# An antibody Fv against copper resistance protein C, side chain by side chain

The target, copper resistance protein C from Gammaproteobacteria: MKKFKTLLAIAALTVSSSLFAHGMMNGSHPQDGAMMMEPTDRVEVNFAKPMKLVSLKVVDSSGKPVSIDFKRSKEAGTSFKAMIPSLKPDAYKVHWKAMGGDGHMMKGSFVFMQH

The starting antibody Fv, with its heavy and light variable domains: VH: DVQLQESGPSLVKPSQTLSLTCSVTGDSITNNIWSWIRKFPGNRLEYMGYVADDGKIFYNPSLKSRISITRDTSKNQYYLDLNSVTTEDTATYYCANLDLEYWGQGTLVTVSA VL: DIVLTQSPATLSVTPGNSVSLSCRASQSFSGWLHWYQQKSHESPRLLIKYINTRASGIPSRFSGSGSGTDFTLSINSVETEDFGMYFCQQDLNSLLTFGGGTKLEIK

The predicted pose of the binder on its target:
């Protein structure tokens, strides 16, 4: 069964975007490119300086959105998380938008695989 | 459901200020970031800017100091003011959310003597 | 600045046939690319987000693909309701920009 080629293509496309996000995002859970062997119960985004996380979206490999418990924060911070439901084994992509103190928007993404 | 509705004059004279209102129902405007977009004759779309939930703004540099986007949280409305209009500002104006998932129906504004 | 160039400007197709609409970015970017449909007298409708993810309620005959500077919207078996304008849109930072559009019309 040759589903590995699809997963490899998704993983190969995702590495460069998180490194280019200006160092604004300095970490995530899951880590970008991670293979999660245990159930993933949350998504976290961490920033090098205070930001307001204004959008957080998770999609599966077919592009179907995953319902997440994301509530837009009214306060700036360096760490944000949202709880997620039990995930089927698949590749997932997380898309985020954050606003700096000057009102300008920064955007990025990361991927992980759930076993 | 969140719904957006543009309102304002359909005709504005050159050199005047174009002023539009977007009325939001189904959620508080303090819970989102809200945008203005316009479509010119000939189907060119232009993003104009946004106002955030805390009042911070972003304006398209091509509109420089002519544009102002403001809000009134007590009326659940946000506004577009475009100063010193010319016939080149004739367009259909849309309000929308940040992710451009929800759009108003659009309002045509003609700038003519 | 990232300029999006859509081609062709007009595409004539007989219903039932398949088409591909092109969007080319002036440089490779790590941002997001989206596709919108706008029919006469309607507001724009989000079709595809993040290059290849269909928005809620969008029929499976619509699909997106691409990477680097070259992006494609594909419509399998065009239906009469699909005629209208199609725009690509980039979402790298605060300034959103759109392609010039492709008009899909009946042949």
């Amino acid at each position: 069964m040759k589903k590995f080629k699809t997963l490899l293509a998704i993983a190969a496309l995702t590495v460069s975007s998180s490194l280019f996000a200006h160092g604004m995002m300095n970490g995530s859970h899951p880590q970008d490119g991670a293979m999660m062997m245990e159930p993933t119960d949350r998504v976290e985004v961490n920033f090098a300086k205070p930001m307001k996380l204004v959008s957080l979206k998770v999609v599966d490999s077919s592009g179907k959105p995953v319902s997440i418990d994301f509530k837009r924060s009214k306060e700036a911070g360096t760490s944000f998380k949202a709880m997620i439901p039990s995930l089927k084994p698949d590749a997932y992509k997380v898309h985020w938008k954050a606003m700096g103190g000057d009102g300008h928007m920064m955007k990025g993404s990361f991927v992980f695989m759930q076993h | 459901d969140v719904q957006l509705q543009e309102s304002g004059p359909s005709l504005v004279k050159p050199s005047q200020t174009l002023s539009l209102t977007c009325s939001v129902t189904g959620d508080s405007i303090t819970n989102n970031i809200w945008s203005w977009i316009r479509k010119f004759p000939g189907n060119r779309l232009e993003y104009m800017g946004y106002v955030a939930d805390d009042g911070k703004i972003f304006y398209n540099p091509s509109l420089k100091s002519r544009i102002s986007i403001t809000r009134d949280t007590s009326k659940n409305q946000y506004y577009l003011d475009l100063n010193s209009v010319t016939t080149e500002d004739t367009a259909t104006y849309y309000c929308a959310n940040l992710d451009l998932e929800y759009w108003g129906q659009g309002t045509l504004v003609t700038v003519s003597a | 600045d990232i300029v999006l160039t859509q081609s062709p400007a007009t595409l004539s197709v007989t219903p039932g046939n398949s088409v591909s609409l092109s969007c080319r970015a002036s440089q490779s970017f790590s941002g997001w690319l989206h596709w919108y449909q706008q029919k006469s007298h309607e507001s724009p409708r989000l079709l595809i987000k993040y290059i290849n993810t269909r928005a809620s309620g969008i029929p499976s005959r619509f699909s997106g693909s691409g990477s680097g500077t070259d992006f494609t919207l594909s419509i399998n078996s065009v239906e009469t309701e699909d005629f209208g304008m199609y725009f690509c849109q980039q979402d790298l930072n605060s300034l959103l920009t759109f392609g010039g559009g492709t008009k899909l019309e009946i042949k």

The site spanned several of the target's strands and their neighboring loops. It was rich in positive charge, from Lys52, Lys57, Arg72, Lys74, Lys97 and Lys107, while Val54, Met99 and Met105 supplied nonpolar surface.

All structures and binding changes here are computational predictions, not laboratory observations. Binder residues are marked heavy or light, and numbering runs sequentially along each chain rather than by an antibody scheme. Each variant was built from the running best, initially the starting design, and compared with it.

## Backbone hydrogen bonds and the surface around target Met105

The first variant changed heavy Thr30 to Trp and light Asn93 to Thr. The original residues made backbone hydrogen bonds to target Lys74 and Lys107, respectively. The model predicted a far poorer binder than the running best and could not place it reliably. Backbone bonds can depend on a side chain's size and shape, so either substitution may have disturbed its loop.

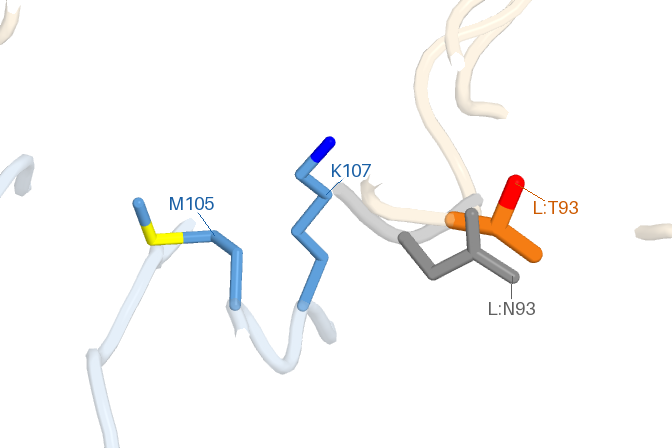
Light Asn93 (gray) to Thr (orange) near target Met105 and Lys107 (blue), with the variant laid onto the earlier design's pose. Throughout, dashed lines are the polar contacts of just the one model drawn; the description keeps to bonds found in a majority of the models.

Next came heavy Asp54 to Ser, heavy Leu98 to Ile and light Tyr50 to Phe. The aspartate had formed a salt bridge with target Lys52, the leucine had rested on Met105, and the tyrosine on His95. The computed consequence for complex formation was a large loss, with no trustworthy structure. Though modest on paper, the substitutions removed a charge, moved a branch point and deleted a hydroxyl, any of which could have mattered.

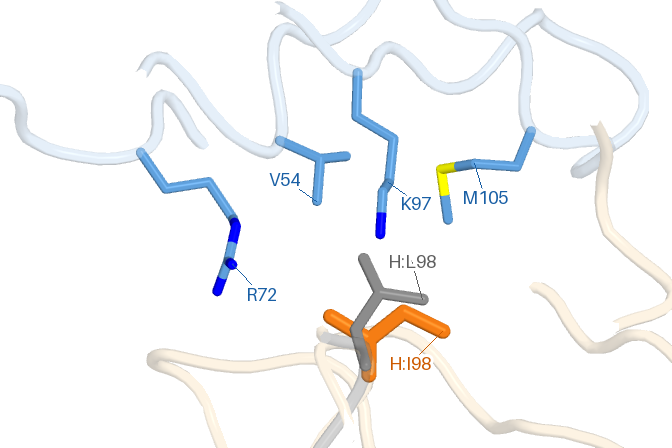
Heavy Leu98 to Ile, with target Val54, Arg72, Lys97 and Met105.

Heavy Asn32 to Asp was paired with heavy Phe58 to Arg, replacing a hydrogen bond partner of target Arg72 and a ring that lay against target His104. The predicted effect on binding was detrimental, and the new contacts were uncertain. An added arginine might be unwelcome near so positive a surface, but the pair did not isolate it.

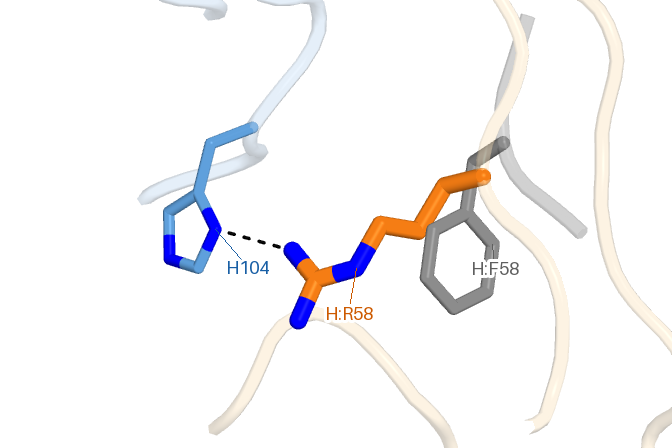
Heavy Phe58 to Arg beside target His104.

The fourth variant combined heavy Lys56 to Tyr, heavy Phe58 to Tyr and light Trp32 to Asp. The lysine had lain over target Gly101 and Gly103, the phenylalanine against His104, and the tryptophan across His95, Lys97, Lys107 and Gly108. This Fv was expected to bind much less readily, and its position was unresolved. Aspartate could hardly cover the surface that tryptophan had, which may have outweighed its complementary charge.

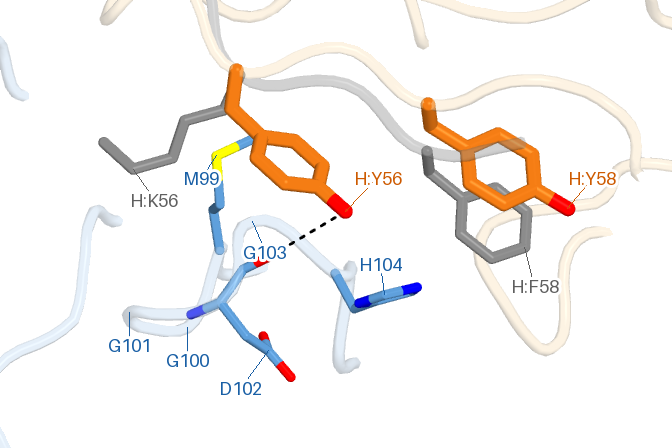
Heavy Lys56 to Tyr and heavy Phe58 to Tyr, along the target stretch from Met99 to His104.

## The acidic residues facing the target's lysines

Heavy Glu101 to Asp arrived with light Ser30 to Asp and light Ser94 to Thr. The glutamate had formed a salt bridge with target Lys57, light Ser30 had grazed target Phe20, and light Ser94 had hydrogen-bonded to the backbone of target Met105. The prediction was a better binder, and all three were carried forward.

Light Thr94 kept the hydrogen bond and also leaned on target His104, plausibly through its extra methyl group. Neither new aspartate held a steady contact, and light Asp91 stopped packing against target Lys107, so the contacts only partly explained the gain.

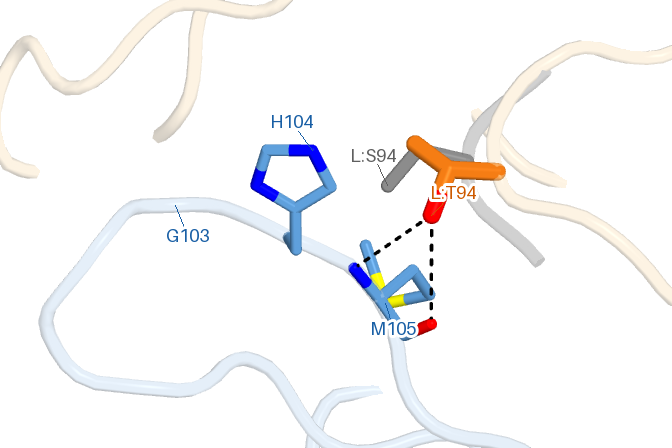
Light Ser94 to Thr, with target Gly103, His104 and Met105.

The sixth variant took heavy Tyr50 to Leu and heavy Asp53 to Trp. The tyrosine had hydrogen-bonded to the backbone of target Gly103 and pressed against Met105, while the aspartate had paired with target Lys52. Modelled complex formation suffered a large loss, and no dependable arrangement emerged. Leucine lacks the hydroxyl and tryptophan replaces charge with bulk, so both were plausible causes.

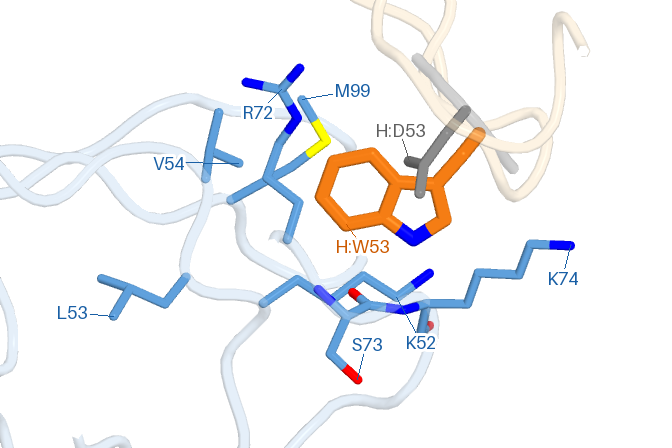
Heavy Asp53 to Trp among target residues including Lys52, Val54, Arg72 and Lys74.

Heavy Thr30 to Asp and heavy Asp99 to Gln followed. The threonine had made its backbone bond to target Lys74, and the aspartate a salt bridge with target Lys97. The computed effect was strongly detrimental, leaving the contacts unknown. Neutral glutamine cannot form that bridge, and an acid added on another loop apparently did not compensate.

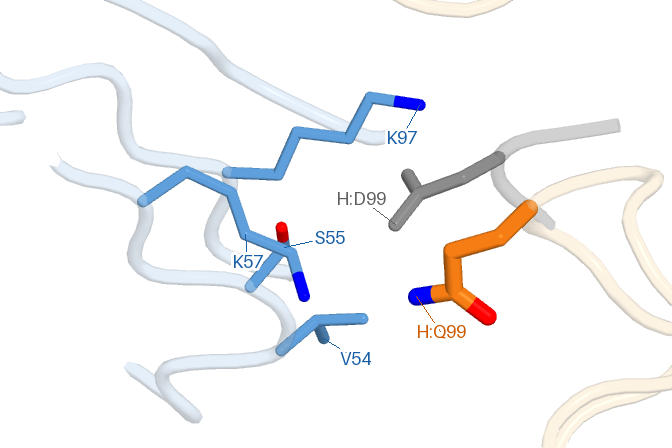
Heavy Asp99 to Gln, with target Val54, Ser55, Lys57 and Lys97.

The eighth variant changed light Tyr50 to Trp and light Asp91 to Ser. The tyrosine had touched target His95, and the aspartate had formed salt bridges with target Lys97 and Lys107, plus a backbone bond to the latter. The Fv was predicted to bind far less readily and found no convincing placement. Losing an acid between lysines seemed costly, though the larger ring may also have fitted poorly.

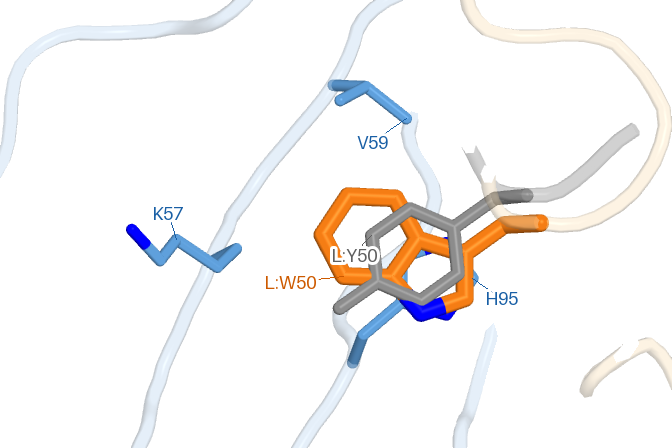
Light Tyr50 to Trp near target Lys57, Val59 and His95.

Heavy Asp53 to Asn, heavy Asp99 to Gln and light Leu92 to Gly were then tried together. The acids had paired with target Lys52 and Lys97, respectively, while the leucine had only brushed Lys107. The model indicated a much poorer binder, with uncertain geometry. Amides can preserve hydrogen bonding but not charge attraction, a likely problem here, and glycine may have loosened its loop too.

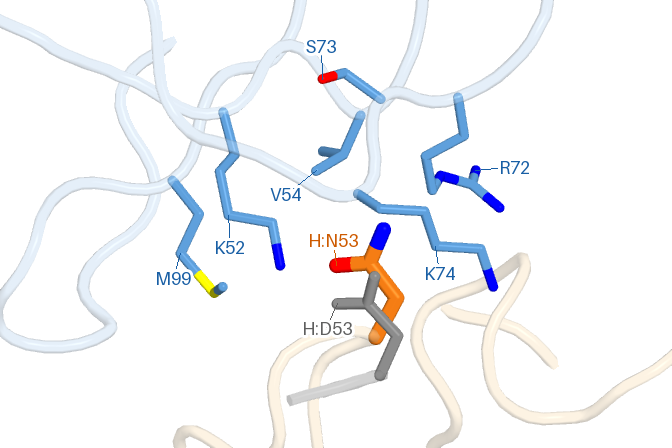
Heavy Asp53 to Asn, laid onto the earlier design's pose, near target Lys52, Val54, Arg72 and Lys74.

## The aromatic contacts and the heavy chain loops

The tenth variant carried heavy Lys56 to His, heavy Phe58 to Asn and light Trp32 to Tyr. In the running best, the lysine covered target Gly101 and Gly103, the phenylalanine skimmed His104, and the tryptophan lay on Lys97, Lys107 and Gly108. The predicted consequence was a loss in binding.

Heavy His56 hydrogen-bonded to the backbone of target Gly101 and touched Asp102 and Gly103, while heavy Asn58 made only glancing contact. Light Tyr32 bonded to the backbone of target Gly108 and stayed on Lys107, but no longer reached Lys97. Elsewhere, heavy Thr30 and light Thr94 lost their hydrogen bonds to the target. The new bonds apparently did not repay these losses.

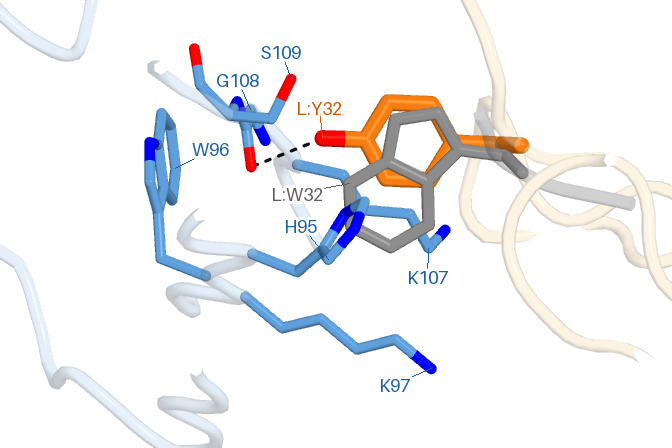
Light Trp32 to Tyr, with target His95 through Lys97 and Lys107 through Ser109.

Heavy Asn32 to Asp returned, now with heavy Asp99 to Glu. The asparagine by then scarcely reached target Arg72, and the aspartate was paired with target Lys97. The modelled effect on binding was favorable, and this variant became the running best.

Heavy Asp32 formed a salt bridge with target Arg72. Heavy Glu99 kept the bridge to target Lys97 and added a hydrogen bond to Ser55, probably thanks to its longer reach. Either could have driven the gain, and the result cast more suspicion on heavy Arg58 in the third variant.

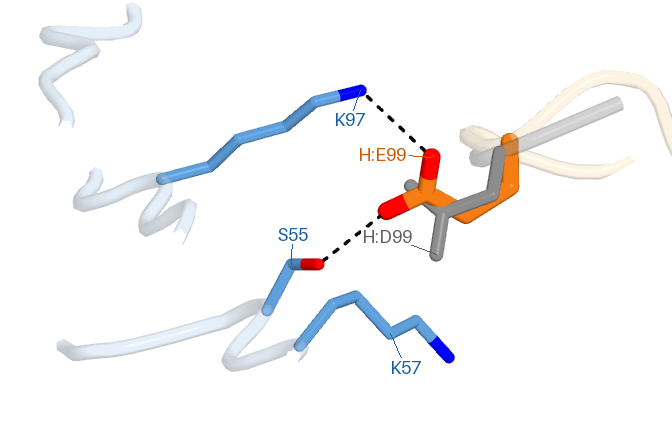
Heavy Asp99 to Glu, with target Ser55, Lys57 and Lys97.

The twelfth variant changed heavy Ile33 to Phe, heavy Leu98 to Gln and light Asp30 to Ala. The isoleucine had sat against target Val54 and the leucine against Met105, while the aspartate had acquired a salt bridge with target Lys93. This Fv was expected to bind much less readily, and no reliable complex was obtained. Crowding, a polar group on a nonpolar patch and the missing charge were all possible causes.

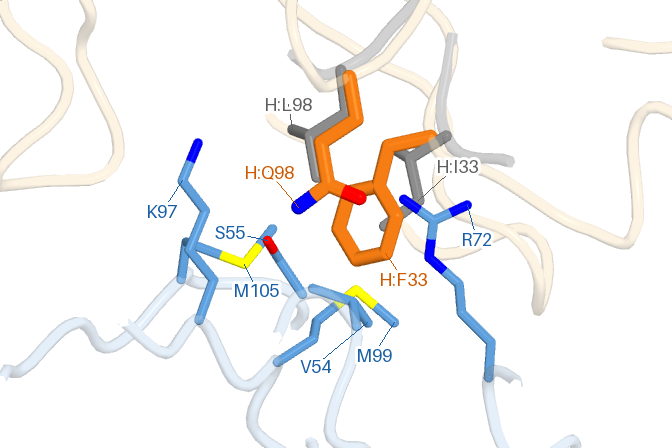
Heavy Leu98 to Gln and heavy Ile33 to Phe, laid onto the earlier design's pose, near target Val54, Met99 and Met105.

Heavy Phe58 to His and heavy Leu98 to Phe replaced residues nestled against target His104 and Met105, respectively. The prediction was a far poorer binder whose orientation remained unclear. Ile, Gln and Phe at heavy 98 had now all appeared in large losses, suggesting a space shaped for leucine, although none was tested alone.

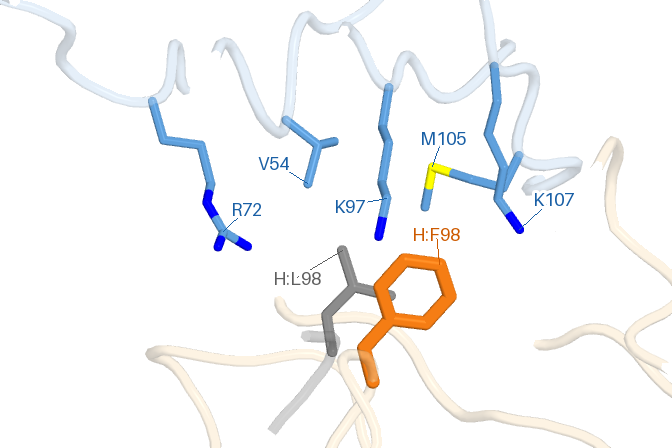
Heavy Leu98 to Phe, with target Val54, Arg72, Lys97, Met105 and Lys107.

Heavy Ile57 to Thr came with two reversions, heavy Glu99 to Asp and light Thr94 to Ser. The isoleucine had grazed target Asp102 and Gly103, the glutamate had engaged Ser55 and Lys97, and the threonine had met His104 and the Met105 backbone. The computed result for complex formation was a loss.

Heavy Thr57 remained peripheral. Heavy Asp99 kept its salt bridge but lost target Ser55, and light Ser94 kept its hydrogen bond but lost target His104. Contacts shifted elsewhere too, including a new hydrogen bond from light Asp30 to target Ser109. The pattern suggested that heavy Glu99, light Thr94 or both had been useful.

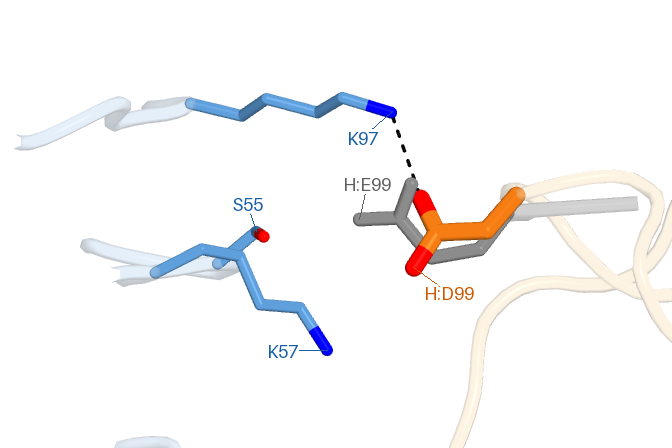
Heavy Glu99 to Asp beside target Ser55, Lys57 and Lys97.

## The light chain loops near target Lys107 and Gly63

The fifteenth variant took light Phe29 to Val, light Asp91 to Glu and light Asn93 to Gly. The phenylalanine had no persistent target contact. The aspartate had bridged target Lys97 and Lys107, and both it and the asparagine made backbone bonds to Lys107. The predicted effect was favorable, and all three substitutions were kept.

Light Glu91 retained the bridge to target Lys97 but exchanged the one to Lys107 for packing. Both backbone bonds survived, and light Val29 still made no steady contact. Heavy Lys56 lost a contact with target Met99, and light Thr94 its bond to target Met105. These contacts did not readily explain the gain, though glycine may have eased the loop's conformation.

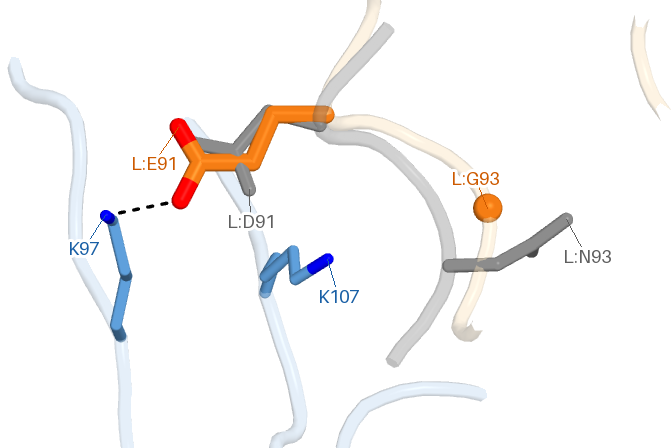
Light Asp91 to Glu and light Asn93 to Gly, with target Lys97 and Lys107.

Heavy Asp32 to Asn was combined with light Thr53 to Ile. The aspartate had paired with target Arg72, and the threonine had lain against target Val59, Gly63 and Pro65 while hydrogen-bonding to the Gly63 backbone. The Fv was predicted to bind far less readily.

Heavy Asn32 hardly reached target Arg72, and light Ile53 lost both the hydrogen bond and the contact with target Pro65. Heavy Glu99 also let go of target Ser55, and light Tyr50 of target Lys57. Removing polar anchors on both chains probably loosened the whole fit.

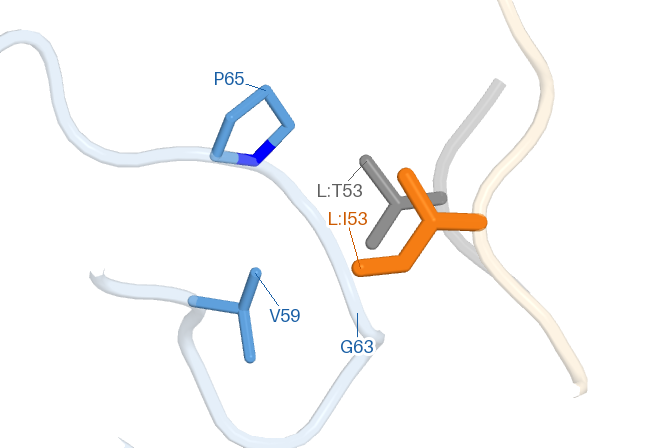
Light Thr53 to Ile, with target Val59, Gly63 and Pro65.

## What this target wants from a binder

The fifteenth variant was the overall best, with a confidently modelled interface and far better predicted binding than the start. Its substitutions were heavy Asp32, Glu99 and Asp101, and light Val29, Asp30, Glu91, Gly93 and Thr94.

Its sequence: VH: DVQLQESGPSLVKPSQTLSLTCSVTGDSITNDIWSWIRKFPGNRLEYMGYVADDGKIFYNPSLKSRISITRDTSKNQYYLDLNSVTTEDTATYYCANLELDYWGQGTLVTVSA VL: DIVLTQSPATLSVTPGNSVSLSCRASQSVDGWLHWYQQKSHESPRLLIKYINTRASGIPSRFSGSGSGTDFTLSINSVETEDFGMYFCQQELGTLLTFGGGTKLEIK

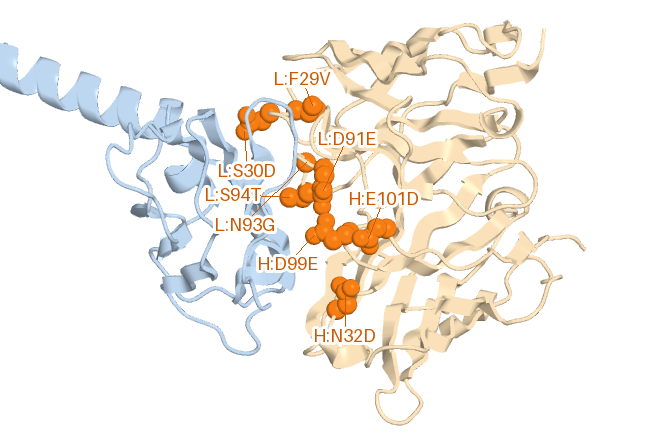
The whole final complex, with the target pale blue, the binder pale orange and side chains that differ from the start as orange spheres.

The predictions favored acids placed against the target's basic residues: heavy Asp32 at Arg72, heavy Asp54 at Lys52, and heavy Glu99 and light Glu91 at Lys97. Not every salt bridge was needed, since those to target Lys57 and Lys107 were absent from the best design.

They also favored keeping nonpolar side chains of the original shape, with heavy Ile33 on target Val54, heavy Ala52 on Met99 and heavy Leu98 on Met105. Light Trp32 supplied a broad ring across the strands, and light Tyr50 covered target Lys57 and His95. The hydroxyl-bearing heavy Tyr50 and light Thr53 suited the target backbone at Gly103 and Gly63, whereas light position 93 bonded through its own backbone and could be glycine.

The predictions disfavored neutralizing the acids facing target Arg72, Lys52 and Lys97, reshaping heavy Leu98, shrinking light Trp32 and replacing heavy Phe58. Because every variant changed several residues, each of these preferences remains an inference from combinations.